Interviewer: The target is GDP-mannose pyrophosphatase from Akkermansia: MEQMEQTGETCHSLCRGKFLELLKEGRWEYVRRVNANGAVMIVAVTEDGELLLVEEYRVPLHALTIGLPAGISGDEGEESTLQSARRELEEETGYRADAWTYLFTGPSSPGLTTEMVSFYLAEGLHQISEGGGVAHENITVHRIPLPLVHGWLMDQTGQGKVVDPKIFMGLYFLSRSVNGVGLEE

The starting design is a 67-residue minibinder: SRKSWQELEALAEKYKEDIPMLEKYALQSLGIADELKGKDEEQRKEYRKVIMIFVNLLTEQKRLQAQ

Predicted structure:
Amino acid sequence: MEQMEQTGETCHSLCRGKFLELLKEGRWEYVRRVNANGAVMIVAVTEDGELLLVEEYRVPLHALTIGLPAGISGDEGEESTLQSARRELEEETGYRADAWTYLFTGPSSPGLTTEMVSFYLAEGLHQISEGGGVAHENITVHRIPLPLVHGWLMDQTGQGKVVDPKIFMGLYFLSRSVNGVGLEE
Amino acid sequence: SRKSWQELEALAEKYKEDIPMLEKYALQSLGIADELKGKDEEQRKEYRKVIMIFVNLLTEQKRLQAQ
Repeated sequence: MEQMEQTGETCHSLCRGKFLELLKEGRWEYVRRVNANGAVMIVAVTEDGELLLVEEYRVPLHALTIGLPAGISGDEGEESTLQSARRELEEETGYRADAWTYLFTGPSSPGLTTEMVSFYLAEGLHQISEGGGVAHENITVHRIPLPLVHGWLMDQTGQGKVVDPKIFMGLYFLSRSVNGVGLEE
Repeated sequence: SRKSWQELEALAEKYKEDIPMLEKYALQSLGIADELKGKDEEQRKEYRKVIMIFVNLLTEQKRLQAQ
């Protein structure tokens, strides 16, 4: 991989796997994805006011993890982040959405990786399949009424499951947006 | 032991103005529905109906308390 010019320091690879590369830039060590443009996460709300959450075993954590529907952007050819979000929602949860609103893009772990995550609000949901992911994915879909999400997540941690904190960011955006469509304020 | 959906429905009526108790039993109902997924979908549907009863009561009580 070619050197990156980020801080005026030279950048070189310390190790490259099939999917991830460890880089050193000056004194800093960090990770990038080899064949991806970023990631997406979907805040998907049913007409009955339920948040879609997914449960998946995460190898690095050796644990079942609860999170927003999510995926890597750009690993399925030349897709926009919105196209990736539509695909990932359908593949993981079995839902399609009539309305999509861009919310925010930010880093997943800025001291560790270059990965940026684009968040979308999905509304007008229609279930078209059972979901569960593709290929080697084994995803359980949860529909949790918004007023119960916080308490339900705490119960999940009490069972030894790991909760992705980005769920709480999604909840923040929902509470701040009066009509849940765009961030007009 | 695990409460039946009929018992939970009765608790929703008993505690219909008590936000903490409604939240408690709503979460318990969700836990039971999660346990039934893929095992007894007919029963799970009944628990999901009761969950929505709790959610509707919670929403109304929170609306009444808003100034």

How does it sit on the target?

Designer: Every structure and binding outcome here is a computed prediction, with nothing measured experimentally. On the binder's second helix, Ala26 rests against target Leu148, Leu27 against Gly151 and Trp152, and Leu30 against Ile144, Leu148 and Trp152. Binder Asp34 hydrogen-bonds to that tryptophan, and Lys37, in a binder loop, to the backbone of target Val141.

From the binder's third helix, Val55 covers target Pro145, Pro147 and Leu148. Binder Arg48 forms a salt bridge with target Glu50 and a hydrogen bond to the backbone of Arg143, whose own positive charge lies close by.

Interviewer: Is predicted binding enhanced by the binder mutation Asp34→Ser?

Designer: No, it is diminished. Aspartate hydrogen-bonds to target Trp152, while the serine candidate cannot be placed reliably on the target. Serine is shorter and uncharged, so lost reach or lost charge could be responsible. The parent sequence, meaning the best design so far, is still the starting one.

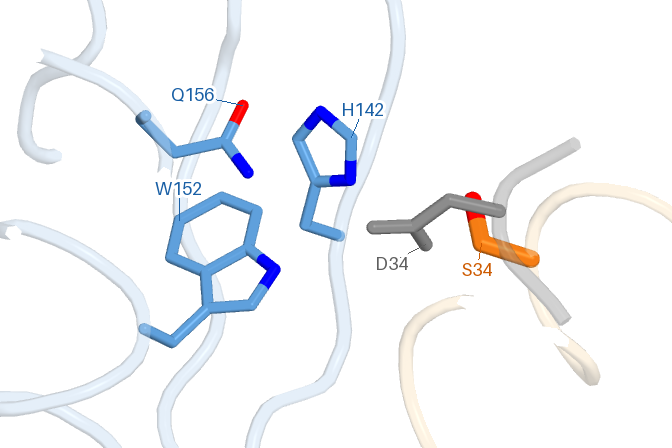
Asp34→Ser, with the old side chain gray, the new one orange, and target His142, Trp152 and Gln156 blue. Here and below, any dashes link polar atoms that lie close in one sampled model; only those that persist from model to model count as bonds in the text.

Interviewer: Does Ala26→Ile strengthen or weaken the modelled complex?

Designer: It weakens it greatly in the prediction. Alanine's methyl group sits against target Leu148, and with isoleucine no dependable arrangement emerges. The spot is hydrophobic, but probably too tight for a branched side chain. Alanine stays.

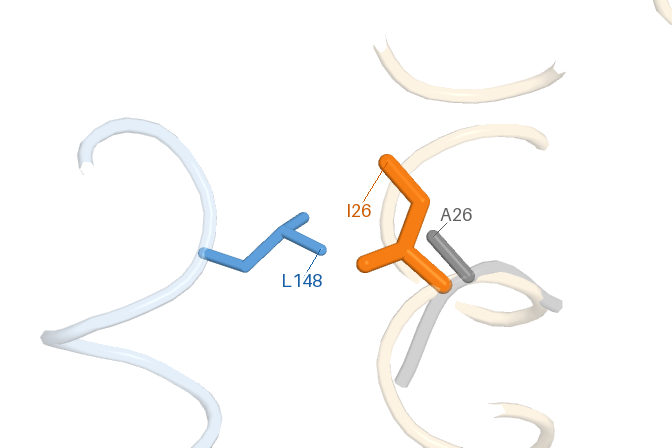
Ala26→Ile laid onto the parent's pose, with target Leu148.

Interviewer: Does Val55→Ala reduce predicted binding?

Designer: No, predicted binding increases. Valine touches target Pro145, Pro147 and Leu148, whereas alanine keeps only Pro145. Meanwhile binder Ile51 gains contact with Pro145, and binder Asp34 loses its hydrogen bond to target Trp152. The smaller side chain may let the helix settle differently, and alanine also suits a helix better than valine does. This candidate becomes the parent sequence.

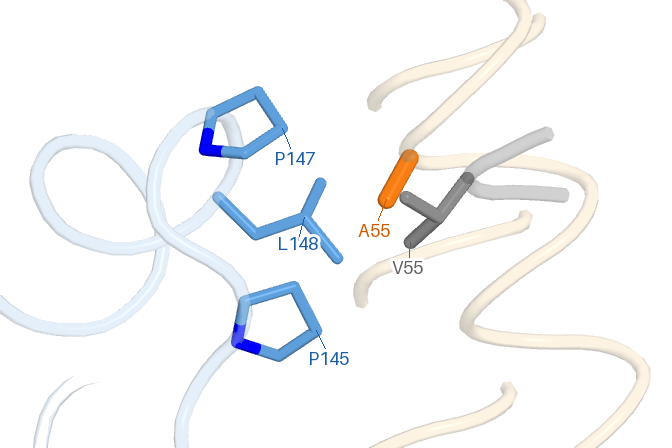
Val55→Ala with target Pro145, Pro147 and Leu148.

Interviewer: Is binding expected to be enhanced by Arg48→Lys?

Designer: No, it is expected to fall sharply. Arginine engages both target Glu50 and the backbone of Arg143, and lysine leaves the binder's placement uncertain. Since the charge is unchanged, what likely matters is arginine's longer reach and its guanidinium group, which donates hydrogen bonds in several directions. Arginine is kept.

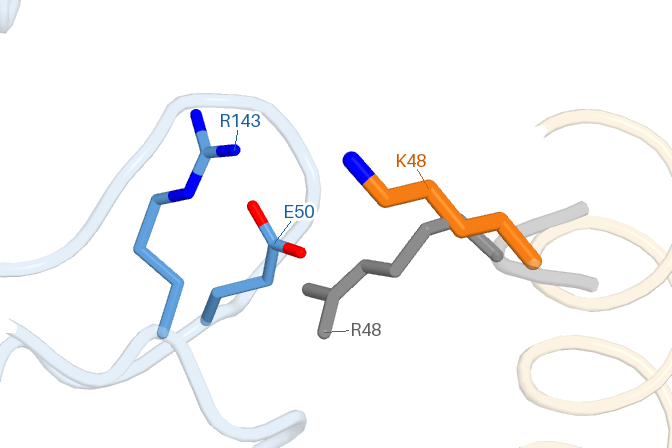
Arg48→Lys with target Glu50 and Arg143.

Interviewer: Does Ala55→Gly strengthen or weaken the computed complex?

Designer: The computed complex is much weaker. Alanine lies against target Pro145, but the glycine candidate finds no convincing fit. Glycine removes the remaining side-chain carbon and makes a helix more flexible, and either could hurt. The parent sequence keeps Ala55.

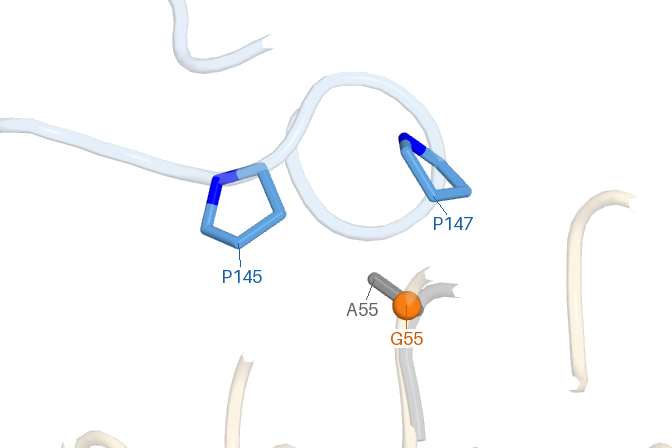
Ala55→Gly with target Pro145 and Pro147.

Interviewer: Does Ile51→Met reduce modelled binding?

Designer: Yes, modelled binding drops steeply. Isoleucine meets target Pro145, and with methionine the docking is unresolved. Both are hydrophobic, which suggests that isoleucine's compact, branched shape fits the proline ring better than a long, flexible chain. The mutation is dropped.

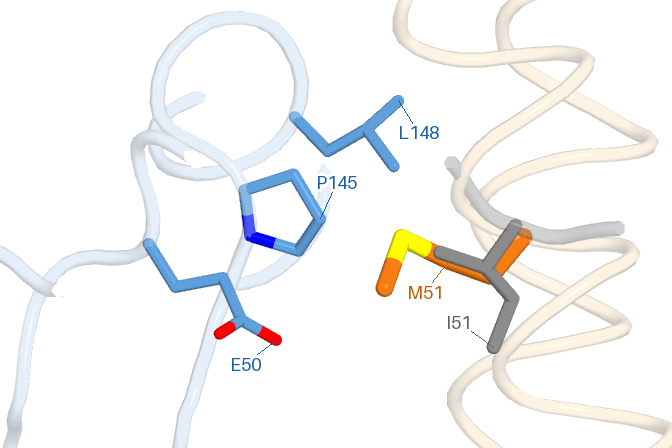
Ile51→Met laid onto the parent's pose, with target Glu50, Pro145 and Leu148.

Interviewer: Is predicted binding enhanced in the Leu27→Ser candidate?

Designer: No, it is diminished. Leucine covers target Gly151 and Trp152, while serine yields no trustworthy complex. A glycine leaves room on a helix surface, and leucine plausibly fills that room beside the tryptophan ring in a way that small, polar serine cannot. Leucine remains.

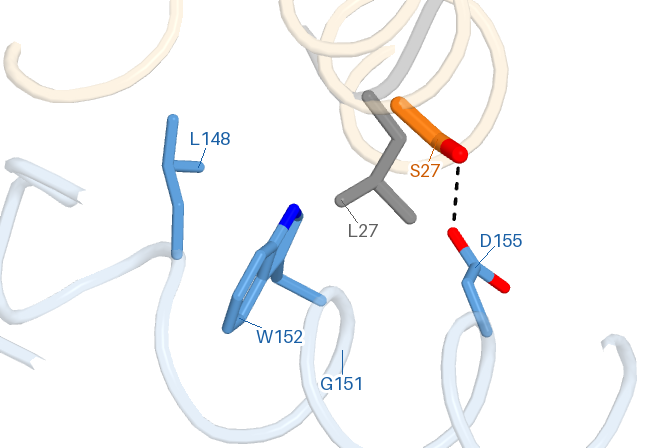
Leu27→Ser with target Leu148, Gly151, Trp152 and Asp155.

Interviewer: Does Leu30→Ala strengthen or weaken the predicted complex?

Designer: It is predicted to weaken it severely. In the parent sequence, this leucine nestles against target Leu148 and Trp152. With alanine the binder has no well-defined position, probably because trimming the side chain leaves a gap in the hydrophobic interface. The parent sequence stands.

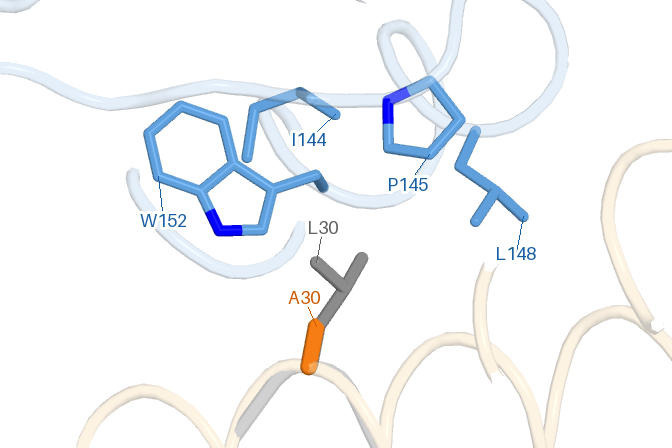
Leu30→Ala laid onto the parent's pose, with target Ile144, Pro145, Leu148 and Trp152.

Interviewer: Does Leu30→Pro reduce computed binding?

Designer: Yes, computed binding is far lower. Leucine's contacts with target Leu148 and Trp152 again give way to an uncertain placement. Proline lacks a backbone amide hydrogen and may distort the helix, though the alanine result suggests that losing leucine's bulk is damaging enough. Leu30 stays in the binder.

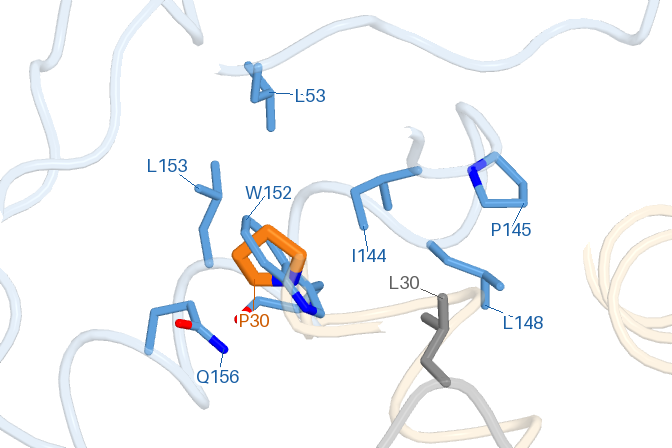
Leu30→Pro laid onto the parent's pose, with target residues including Ile144, Leu148 and Trp152.

Interviewer: Is modelled binding enhanced by Leu58→Ile?

Designer: Yes, it is greatly enhanced in the prediction. Both side chains, on the third helix, only graze target Pro147 and Leu148, so the contacts do not explain the gain. Ile58 joins Ala55 in the parent sequence.

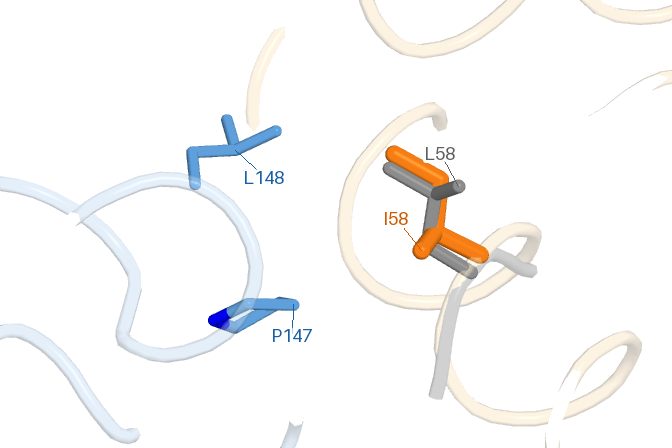
Leu58→Ile with target Pro147 and Leu148.

Interviewer: Does Asp34→Tyr strengthen or weaken the modelled complex?

Designer: The modelled complex is far weaker. Aspartate now only brushes target His142, yet tyrosine leaves no reliable binding arrangement. The ring may be hard to accommodate, but small serine also loses ground, so the missing carboxylate is a more consistent suspect. Aspartate is retained.

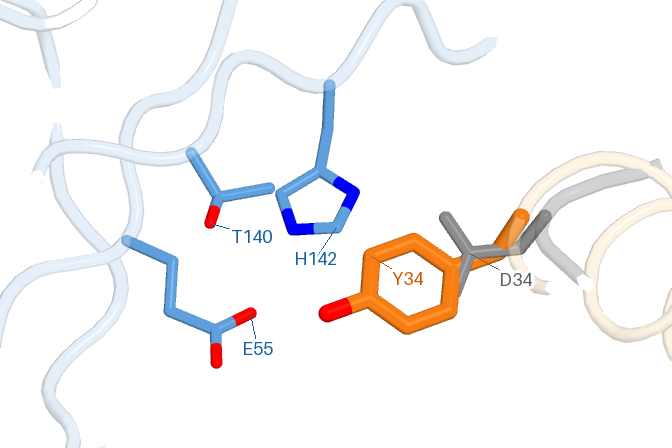
Asp34→Tyr with target Glu55, Thr140 and His142.

Interviewer: Is Met52→Arg expected to reduce binding?

Designer: Yes, it reduces predicted binding. Methionine, on the third helix, lies along target Asp48, Glu50 and Pro145. Arginine trades that packing for a salt bridge with Asp48, while binder Leu30 picks up target Ile144. Water competes for charged groups, so the new ion pair may not repay the lost packing. Methionine stays.

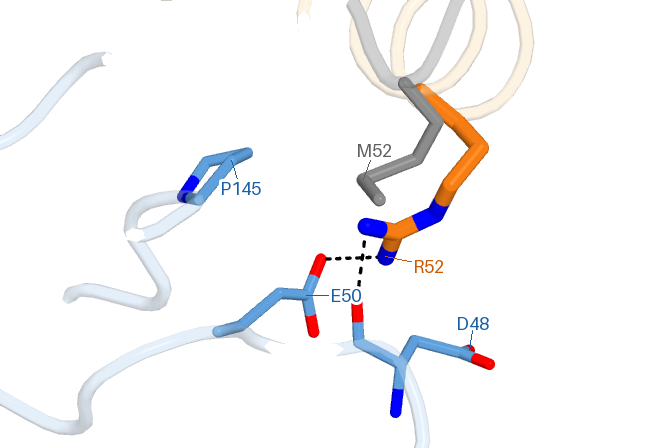
Met52→Arg with target Asp48, Glu50 and Pro145.

Interviewer: Is computed binding enhanced by Asp34→Thr?

Designer: No, computed binding is greatly diminished. Aspartate's glancing touch on target His142 disappears, and threonine makes no lasting contact. That hardly explains so large a loss. Serine, tyrosine and threonine all remove a negative charge, which may support the binder's own structure or its longer-range attraction to the target. The parent sequence is unchanged.

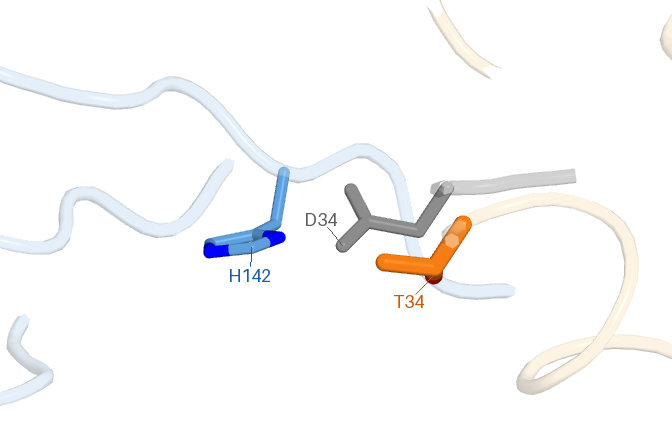
Asp34→Thr with target His142.

Interviewer: Does Ala55→Ser strengthen or weaken the predicted complex?

Designer: It weakens it in the prediction. Serine keeps alanine's contact with target Pro145, and binder Leu30 gains one with target Ile144, so lost contacts are not the explanation. A hydroxyl may be poorly satisfied against a nonpolar ring, and serine favors helices less. Alanine is kept.

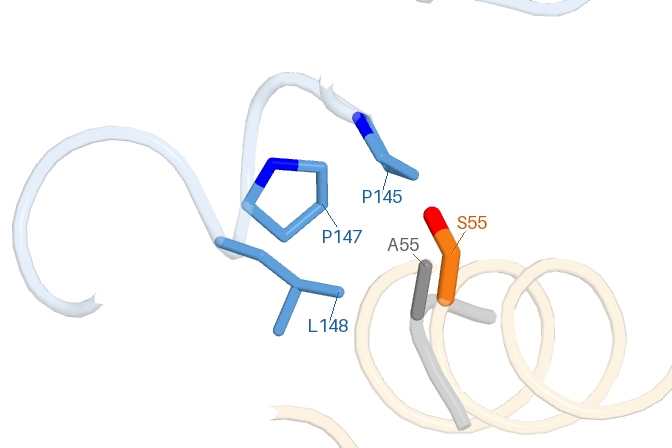
Ala55→Ser with target Pro145, Pro147 and Leu148.

Interviewer: Does Ala26→Leu reduce modelled binding?

Designer: Yes, modelled binding falls a long way. Alanine fits against target Leu148, whereas the leucine candidate has no clear seat. Leucine is comfortable in helices yet fares badly like isoleucine, which points to size as the shared problem. The binder keeps Ala26.

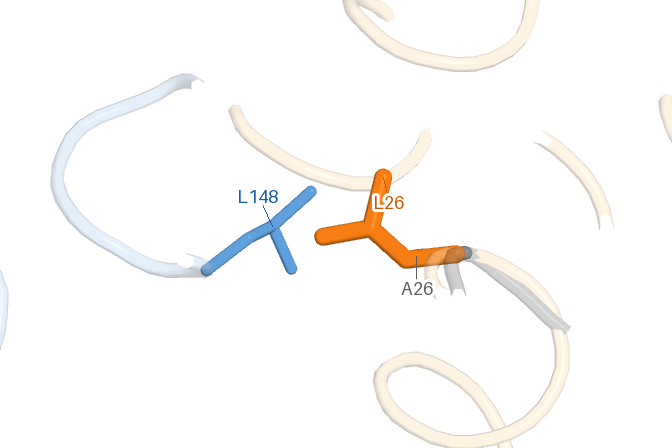
Ala26→Leu laid onto the parent's pose, with target Leu148.

Interviewer: Is predicted binding enhanced by Arg44→Tyr?

Designer: Yes, it is enhanced. This third-helix arginine has no consistent contact with the target, while tyrosine lightly touches target Arg143. Removing a positive charge near Arg143 may ease repulsion, and aromatic rings can pair favorably with arginine, though so faint a contact leaves the reason uncertain. The mutation is carried forward.

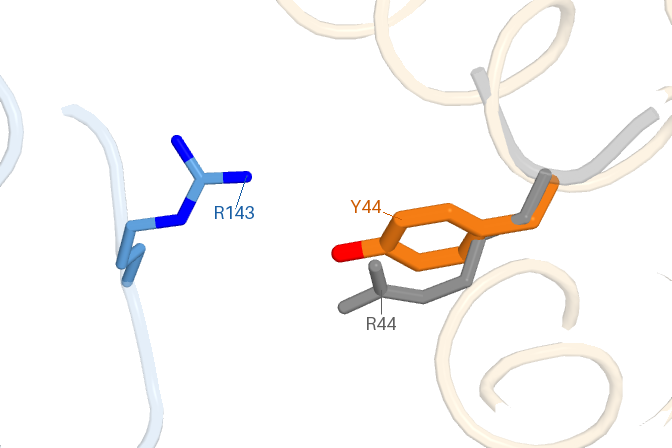
Arg44→Tyr with target Arg143.

Interviewer: Which candidate is best overall?

Designer: The one combining Arg44→Tyr, Val55→Ala and Leu58→Ile. It is predicted to bind far better than the starting design, and its interface is modelled with confidence. Its sequence is: SRKSWQELEALAEKYKEDIPMLEKYALQSLGIADELKGKDEEQYKEYRKVIMIFANLITEQKRLQAQ

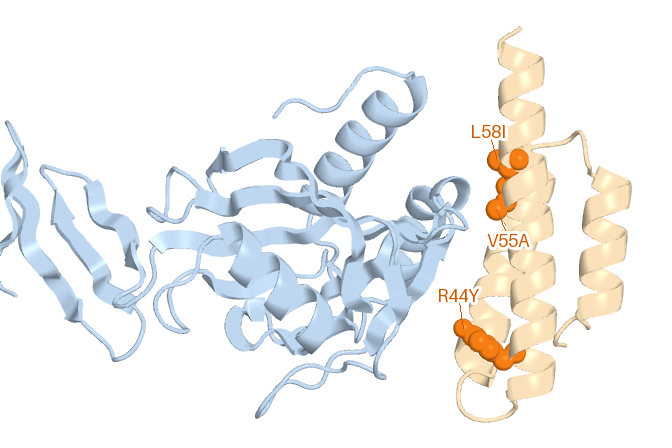
The final complex, with the target pale blue, the binder pale orange, and side chains that differ from the start as orange spheres.

Interviewer: What does this target want from a binder?

Designer: The predictions favor a closely fitted hydrophobic face with a polar anchor. On the binder's second helix, that means a small Ala26 against target Leu148, with Leu27 and Leu30 covering the target's Leu148, Gly151 and Trp152 patch. On the third helix, binder Ile51, Met52 and Ala55 gather around target Pro145, while binder Arg48 holds target Glu50 and the backbone of Arg143. At the margins, the predictions prefer binder Asp34, Tyr44 and Ile58, although their contacts say little about why.

They disfavor bulk at binder position 26, small or helix-breaking replacements for the two leucines, and serine, threonine or tyrosine at 34. Position 55 does best small and nonpolar, with alanine ahead of valine, glycine and serine, and at 52 methionine's packing beats an arginine salt bridge. Even similar side chains are not interchangeable here: lysine at 48 and methionine at 51 both carry a large predicted cost.